Side-chain swaps in a minibinder against a Bhargavaea DUF600 family protein

The target was a DUF600 family protein from Bhargavaea.

Target sequence: MTDEKLKVSDQQITDTVIEMIPVKWTLVKLYAEMWDDFSTIYFYYFPDNGAEPVLSLSISRLFEVDRDEYTRLKRRLRKQIEQLQDVFMANGQELWTNFTFILHSDGEFTIDYSYEDLSDLDPVEKRERWEARHIQ

Starting minibinder sequence: QNPNGGRVLKFKPYEKSPGEFYVDMYELIDGEFKFVKRYKLTERQYKIFLAYARLGDPENLEDLLESFNKKNEEAAQQ

The two are predicted to dock like this:
Amino acid sequence: MTDEKLKVSDQQITDTVIEMIPVKWTLVKLYAEMWDDFSTIYFYYFPDNGAEPVLSLSISRLFEVDRDEYTRLKRRLRKQIEQLQDVFMANGQELWTNFTFILHSDGEFTIDYSYEDLSDLDPVEKRERWEARHIQ
Amino acid sequence: QNPNGGRVLKFKPYEKSPGEFYVDMYELIDGEFKFVKRYKLTERQYKIFLAYARLGDPENLEDLLESFNKKNEEAAQQ
């Protein structure tokens, strides 16, 4: 039961991320951070043509996407990630505070959960630390 | 690139009176910044907003404000 709810949640996140990317890609790396009073979510995709990875927050600026539809996809993704945390809560599992989700174009993925309290860390430092570890 | 696809956003954080924290969001439309939305924040959310503003990505700030609204709506439903 628990594993099946996690699989469904993971697949929902995967499907939404795929829908958000307007070009062919080989790899996605997503960061999500969830707290009682806010959340922040972003990802990079790696274009299949070898170009530099692209930040999800830049997609609506760089491409002719329907901005209203892109906003709806971002809200759906946030809700799906909140639902993933709800599965952990319903199971009595320790609640992660952030995770890194790595998705390959063949559908294989990994999720690396972290439990560190990062809520007071400088957002610029958080972004730079994560990018240095995953994007470089 | 899509020269018409980008948004230019401006945010005005302020304390209207003691304990009443807001962020007003504006969008550049036809050469003028026009008011879009007012977000009422808790003191903690306001401090978080200011910290994230140093990151310098205005679409990240909009997403952050929307996450605050969602959490505030959930708290009010209890």

All structures were predicted, and every binding outcome was computed from their interfaces rather than measured.

The first trial assessed Q1K+R44L, which was predicted to bind less strongly than the parent sequence (the best design so far, here the starting one). Binder Gln1 had no steady contact, but Arg44, in the first helix, formed a salt bridge with target Asp37 that leucine cannot make. That loss was a plausible cause, although the variant could not be placed reliably on the target.

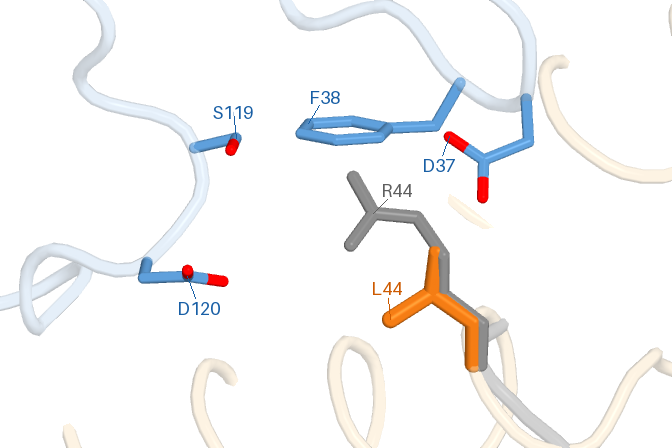
R44L overlaid on the parent pose near target Asp37 and Phe38, with the old side chain gray, the new one orange and target residues blue. The close-ups each come from a single predicted structure, whose polar contacts are dashed; a bond that most other predictions lack is treated as absent in the text.

By the model's reckoning, Y52M+R54I was about as good a binder as the parent sequence, which was retained. In the first helix, Tyr52 had packed against target Phe38, Thr40 and Pro123, whereas methionine reached only Thr40. Ile54 kept the contact with target Val124 but gave up the salt bridge to Asp122. The pose shifted, and new contacts, including binder Leu55 against target Pro123, may have compensated.

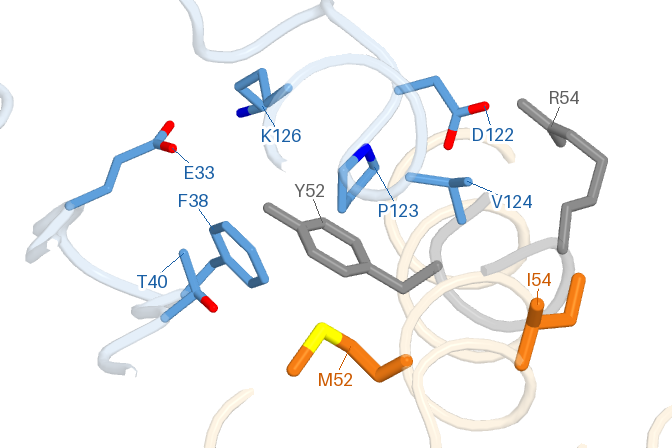
Y52M+R54I with target Phe38, Thr40, Asp122, Pro123 and Val124.

N2V+E59W+D63E was classed as lowering predicted affinity and gave no dependable pose. Binder Asn2 had no steady partner. In the second helix, Glu59 had bonded to target Ser60 and Arg67, and Asp63 to Lys74 and Arg78. Tryptophan removed a charge suited to this basic surface and glutamate lengthened another, but their effects could not be separated.

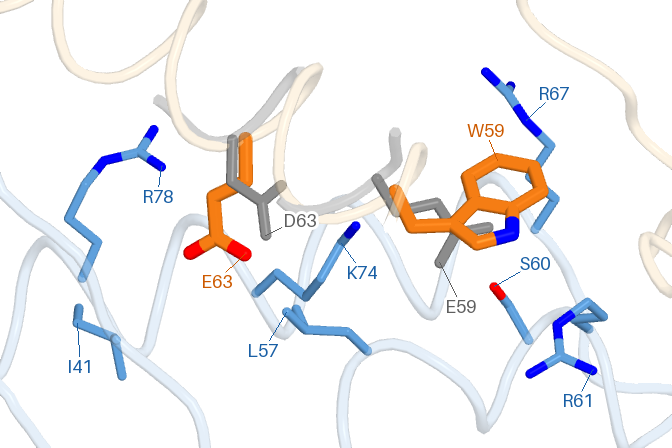
E59W and D63E with target Ser60, Arg67, Lys74 and Arg78.

The P3S variant was expected to bind about as tightly as the parent sequence and was not kept. Neither proline nor serine in this N-terminal binder loop touched the target steadily, consistent with a position outside the interface.

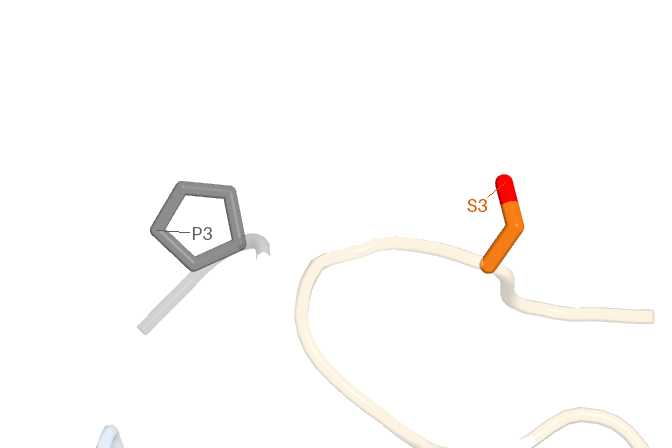
P3S, with the old binder overlaid on the new pose and no target residue close enough to draw.

When Q1R+S67N+K71Q was assessed, its predicted binding was weaker than that of the parent sequence, and its placement was uncertain. Binder Gln1 lay free of the target. In the second helix, Ser67 had hydrogen-bonded to the backbone of target Ser39, while Lys71 lay against Asp36, Asp37 and Phe38. Losing a positive charge beside the aspartates may have mattered, as may the altered geometry of asparagine.

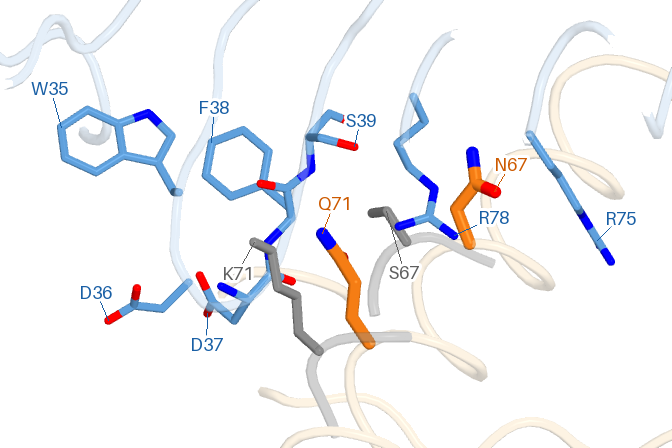
S67N and K71Q with target Asp36, Asp37, Phe38 and Ser39.

The model rated Y52R+R54Q+L64M a weaker binder than the parent sequence and found no convincing pose. Binder Tyr52 and Leu64 had both packed on target Phe38, and Arg54 had paired with Asp122. Since that salt bridge had been lost without a net penalty in the second trial, a charge in place of Tyr52 was the likelier suspect, though the methionine could also have contributed.

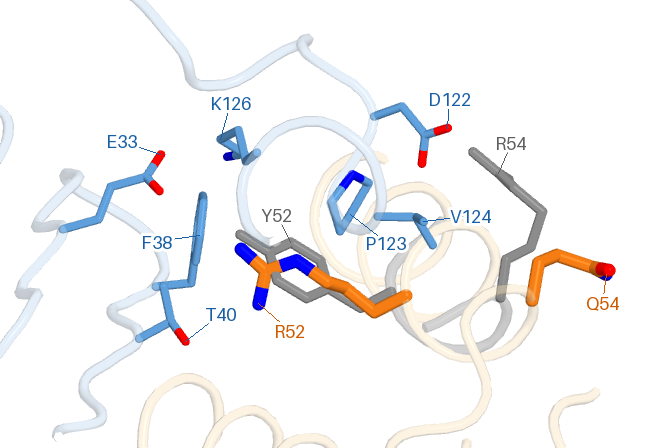
Y52R and R54Q overlaid on the parent pose near target Phe38, Thr40, Asp122 and Pro123.

A51R+E66I was classed as preserving predicted affinity and was set aside. In the first helix, Arg51 packed on target Pro123 as alanine had, without gaining a salt bridge. In the second, Glu66 had no steady contact and isoleucine only grazed target Arg75. Both binder positions appeared tolerant.

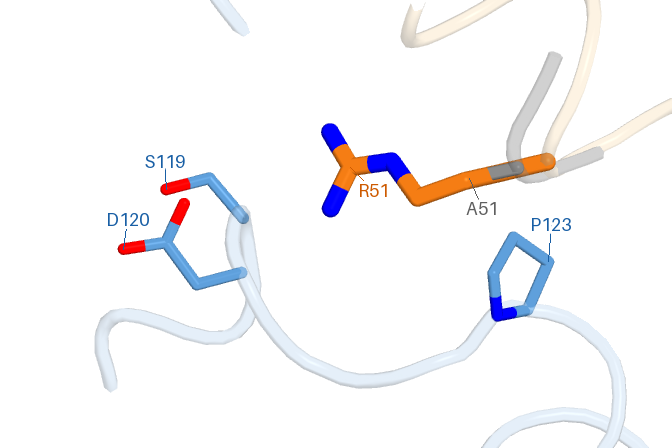
A51R with target Ser119, Asp120 and Pro123.

I48L+L55M was expected to bind about as tightly as the parent sequence, which again stayed. Both swaps kept the first helix hydrophobic. Leu48 retained target Phe38 and added Pro123, while Met55 retained Val124 and Arg127. As the pose shifted, binder Arg44 gained packing on Phe38 and binder Leu64 lost it, suggesting a roughly even exchange.

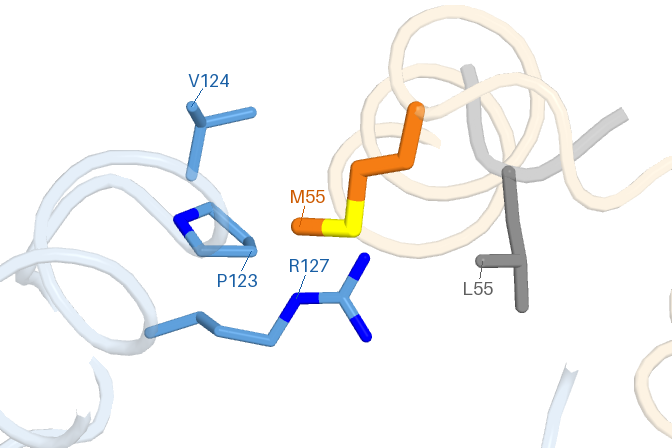
L55M with target Pro123, Val124 and Arg127, the old binder overlaid on the new pose.

Assessment of R54P+L55Y predicted weaker binding than for the parent sequence, with no reliable pose. Proline removed the binder's contacts with target Asp122 and Val124 and, lacking a backbone amide hydrogen, may have distorted the first helix. Tyrosine may also have been too bulky where Leu55 had fitted against target Val124 and Arg127.

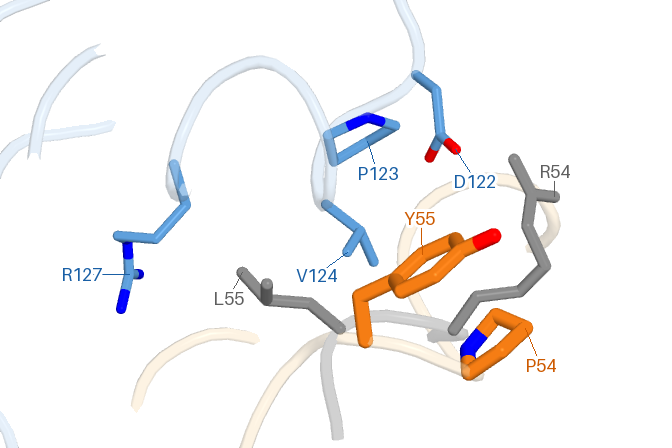
R54P+L55Y overlaid on the parent pose near target Asp122, Pro123, Val124 and Arg127.

In the model's estimate, Q1E+N2Y+Y52K was a weaker binder than the parent sequence, and it could not be docked with confidence. Of the replaced binder residues, only Tyr52 had steady contacts, with target Phe38, Thr40 and Pro123. As with arginine earlier, a positive charge probably suited this largely nonpolar patch poorly, although the swap was not tested alone.

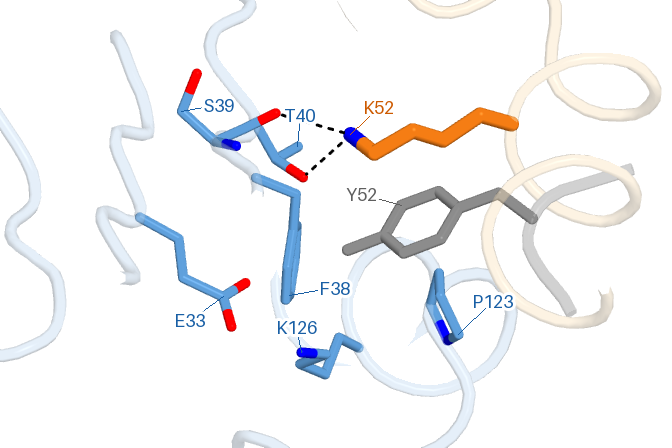
Y52K with target Phe38, Thr40 and Pro123.

R54K was classed as affinity-preserving in the prediction and was not adopted. Lysine kept the salt bridge to target Asp122 but lost the packing on Val124. Elsewhere, binder Asn2 reached target Arg61 and binder Glu27 paired with target Arg67. The two basic side chains seemed interchangeable here.

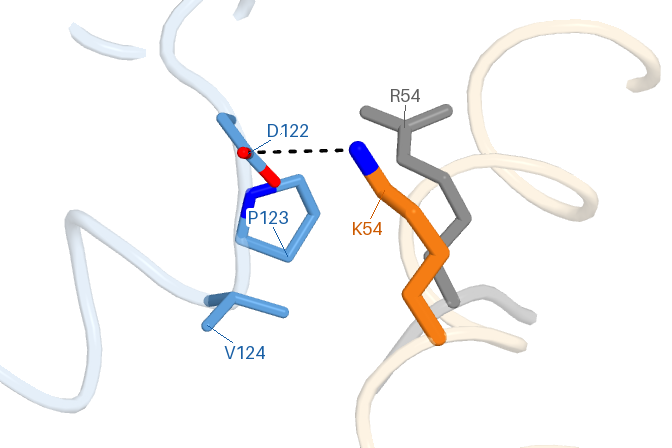
R54K with target Asp122, Pro123 and Val124.

The S67Q variant was expected to bind far more tightly than the parent sequence, which it replaced. Glutamine kept serine's hydrogen bond to the backbone of target Ser39, and it also packed on Phe38 and Arg78 and hydrogen-bonded to Arg78. Binder Lys71 lost its contact with target Asp36. The gain belonged to this swap alone, probably because the longer side chain spanned the space between the target's strand and helix.

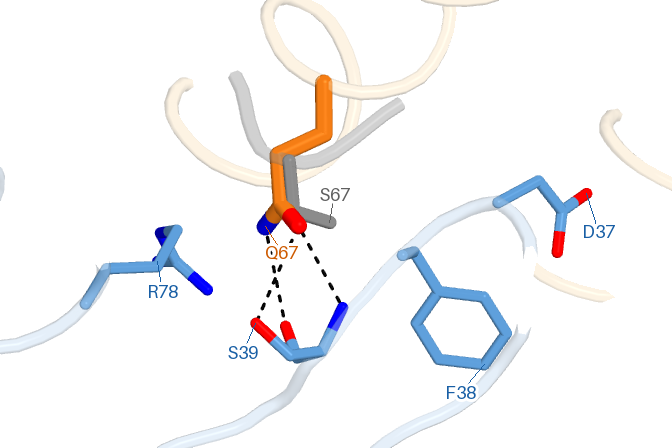
S67Q with target Phe38, Ser39 and Arg78.

On assessment, E27V+R54K+K70E was predicted to bind more strongly than the parent sequence, and all three swaps were carried forward. Binder position 27, in a strand, had no steady contact before or after, and Lys54 again traded Val124 packing away while holding target Asp122. In the second helix, Lys70 had lacked a partner, whereas Glu70 formed salt bridges with target Arg75 and Arg78. Binder Asn60 also gained a hydrogen bond to target Thr40. The charge reversal was the most plausible source of the gain, but it was not isolated.

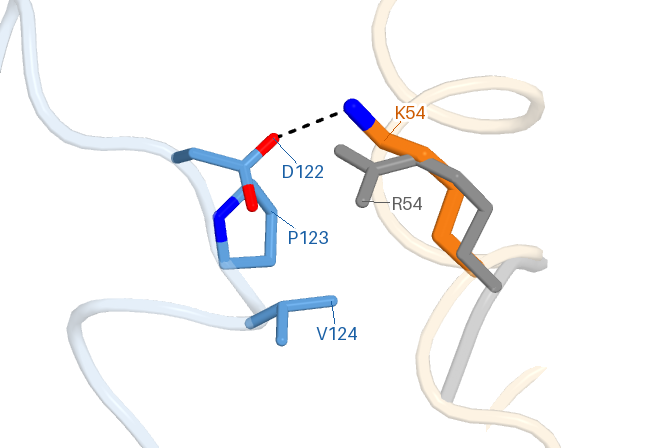
R54K in the E27V+R54K+K70E variant, with target Asp122, Pro123 and Val124.

The model judged F68V a far weaker binder than the parent sequence. Phe68, in the second helix, had packed on target Phe38, and the smaller valine made no steady contact. The pose shifted, and binder Tyr52 also lost its packing on Phe38 and Thr40. New polar contacts evidently did not compensate, suggesting that the aromatic pair helped seat both helices.

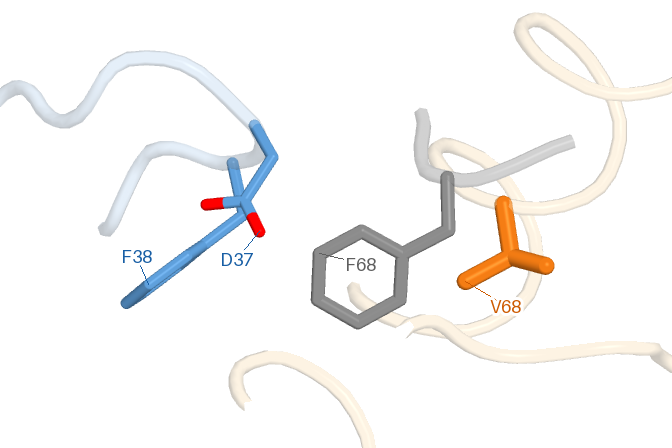
F68V with target Asp37 and Phe38.

Y52L+Q67E was classed as enhancing predicted affinity and became the parent sequence. Binder Leu52 kept only target Pro123, giving up tyrosine's packing on Phe38 and Thr40 and its hydrogen bonds to Glu33 and Lys126. Binder Glu67 left Phe38 but held the Ser39 backbone, added another hydrogen bond to Ser39 and stayed against Arg78, where a negative charge should be welcome. In the shifted pose, binder Arg44 gained target Phe38 and Ser119, and Gln45 bonded to the Asp37 backbone, while Lys54 lost Asp122. Neither swap could be credited separately.

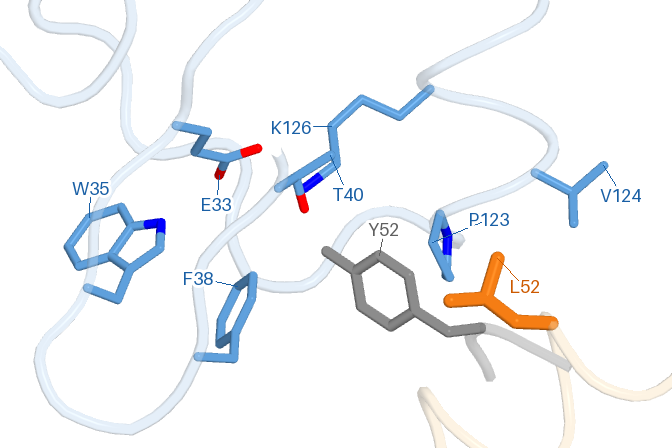
Y52L with target Glu33, Phe38, Thr40, Pro123 and Lys126.

T42S+R44P+D63N was expected to bind far less tightly than the parent sequence and yielded no trustworthy pose. Binder Thr42, in a loop, had only brushed target Asp37. Arg44, however, had engaged target Asp37, Phe38 and Ser119, and Asp63 had formed salt bridges with target Arg67 and Lys74 and a hydrogen bond with Thr71. Removing complementary charges from both helices probably explained the drop, perhaps with added strain from proline.

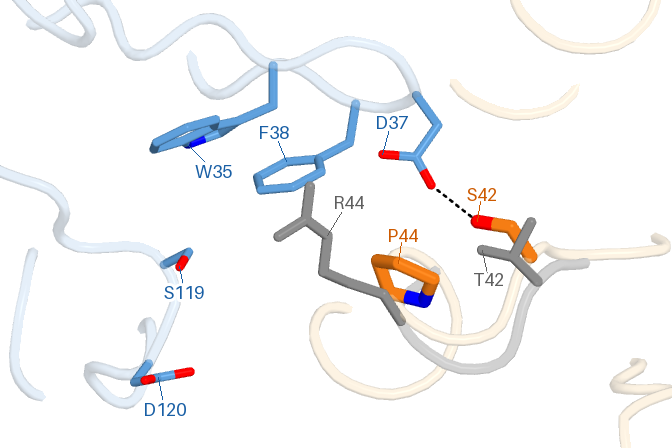
T42S and R44P with target Asp37, Phe38 and Ser119.

When L52K+F68H was assessed, its predicted binding was far weaker than that of the parent sequence. Binder Lys52 exchanged packing on target Pro123 for a hydrogen bond to Thr40. His68 only skimmed target Asp37 and Phe38, where phenylalanine had packed on Phe38, and binder Asn60 lost its bond to target Lys74. Both swaps put polar groups at nonpolar contacts, and either could have been responsible.

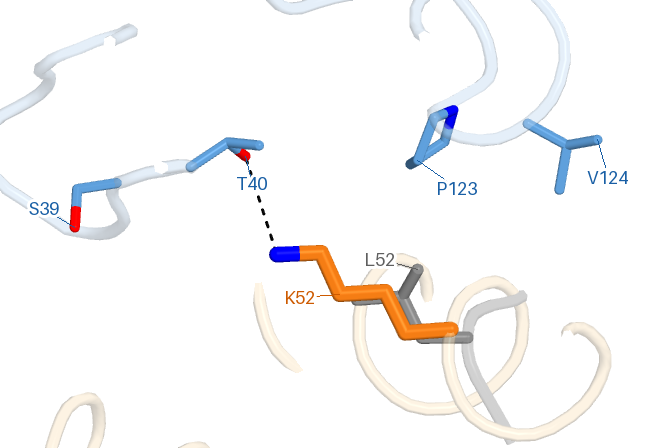
L52K with target Ser39, Thr40, Pro123 and Val124.

The best design was therefore the one from the fifteenth trial, carrying E27V+Y52L+R54K+S67E+K70E. It had a confidently modelled interface and was predicted to bind far more strongly than the starting design.

Final sequence: QNPNGGRVLKFKPYEKSPGEFYVDMYVLIDGEFKFVKRYKLTERQYKIFLALAKLGDPENLEDLLEEFNEKNEEAAQQ

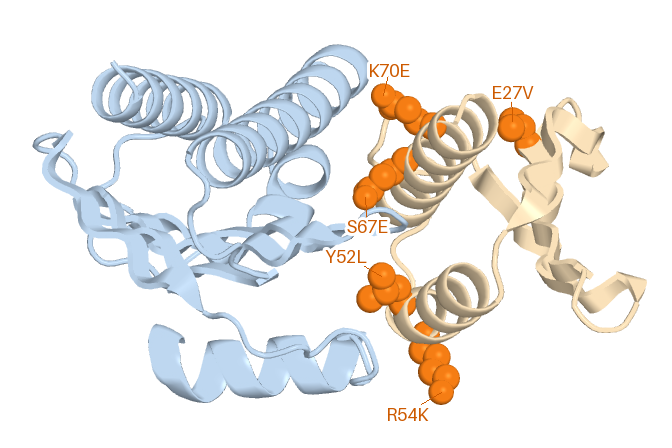
The final complex, with the target pale blue, the binder pale orange and side chains that differ from the start as orange spheres.

Overall, the predictions favored a hydrophobic center bordered by matched charges. Target Phe38 was covered by binder Phe68 and Ile48, with Arg44 and Lys71 alongside, while Ala51, Leu52 and Leu55 lay against target Pro123 and Val124. Position 68 appeared to need a large nonpolar ring. Positions 48, 52 and 55 accepted some other hydrophobic residues, and Lys54 ended without a steady contact.

At binder position 67, the predictions favored glutamine or glutamate, long enough to link target Ser39 with Arg78. Acidic residues at binder positions 59, 63, 70 and 74 matched the basic target surface of Arg67, Lys74, Arg75, Arg78 and Lys79, supported by hydrogen bonds from binder Asn60. Basic residues at binder positions 44 and 71 paired with target Asp37 and Glu82, respectively.

The clearest change to avoid was shrinking Phe68. Variants with histidine there, a positive charge at position 52, proline in the first helix, or a lost charge at 44, 59, 63 or 71 were also predicted to bind more weakly, although those swaps were only seen in combination with others.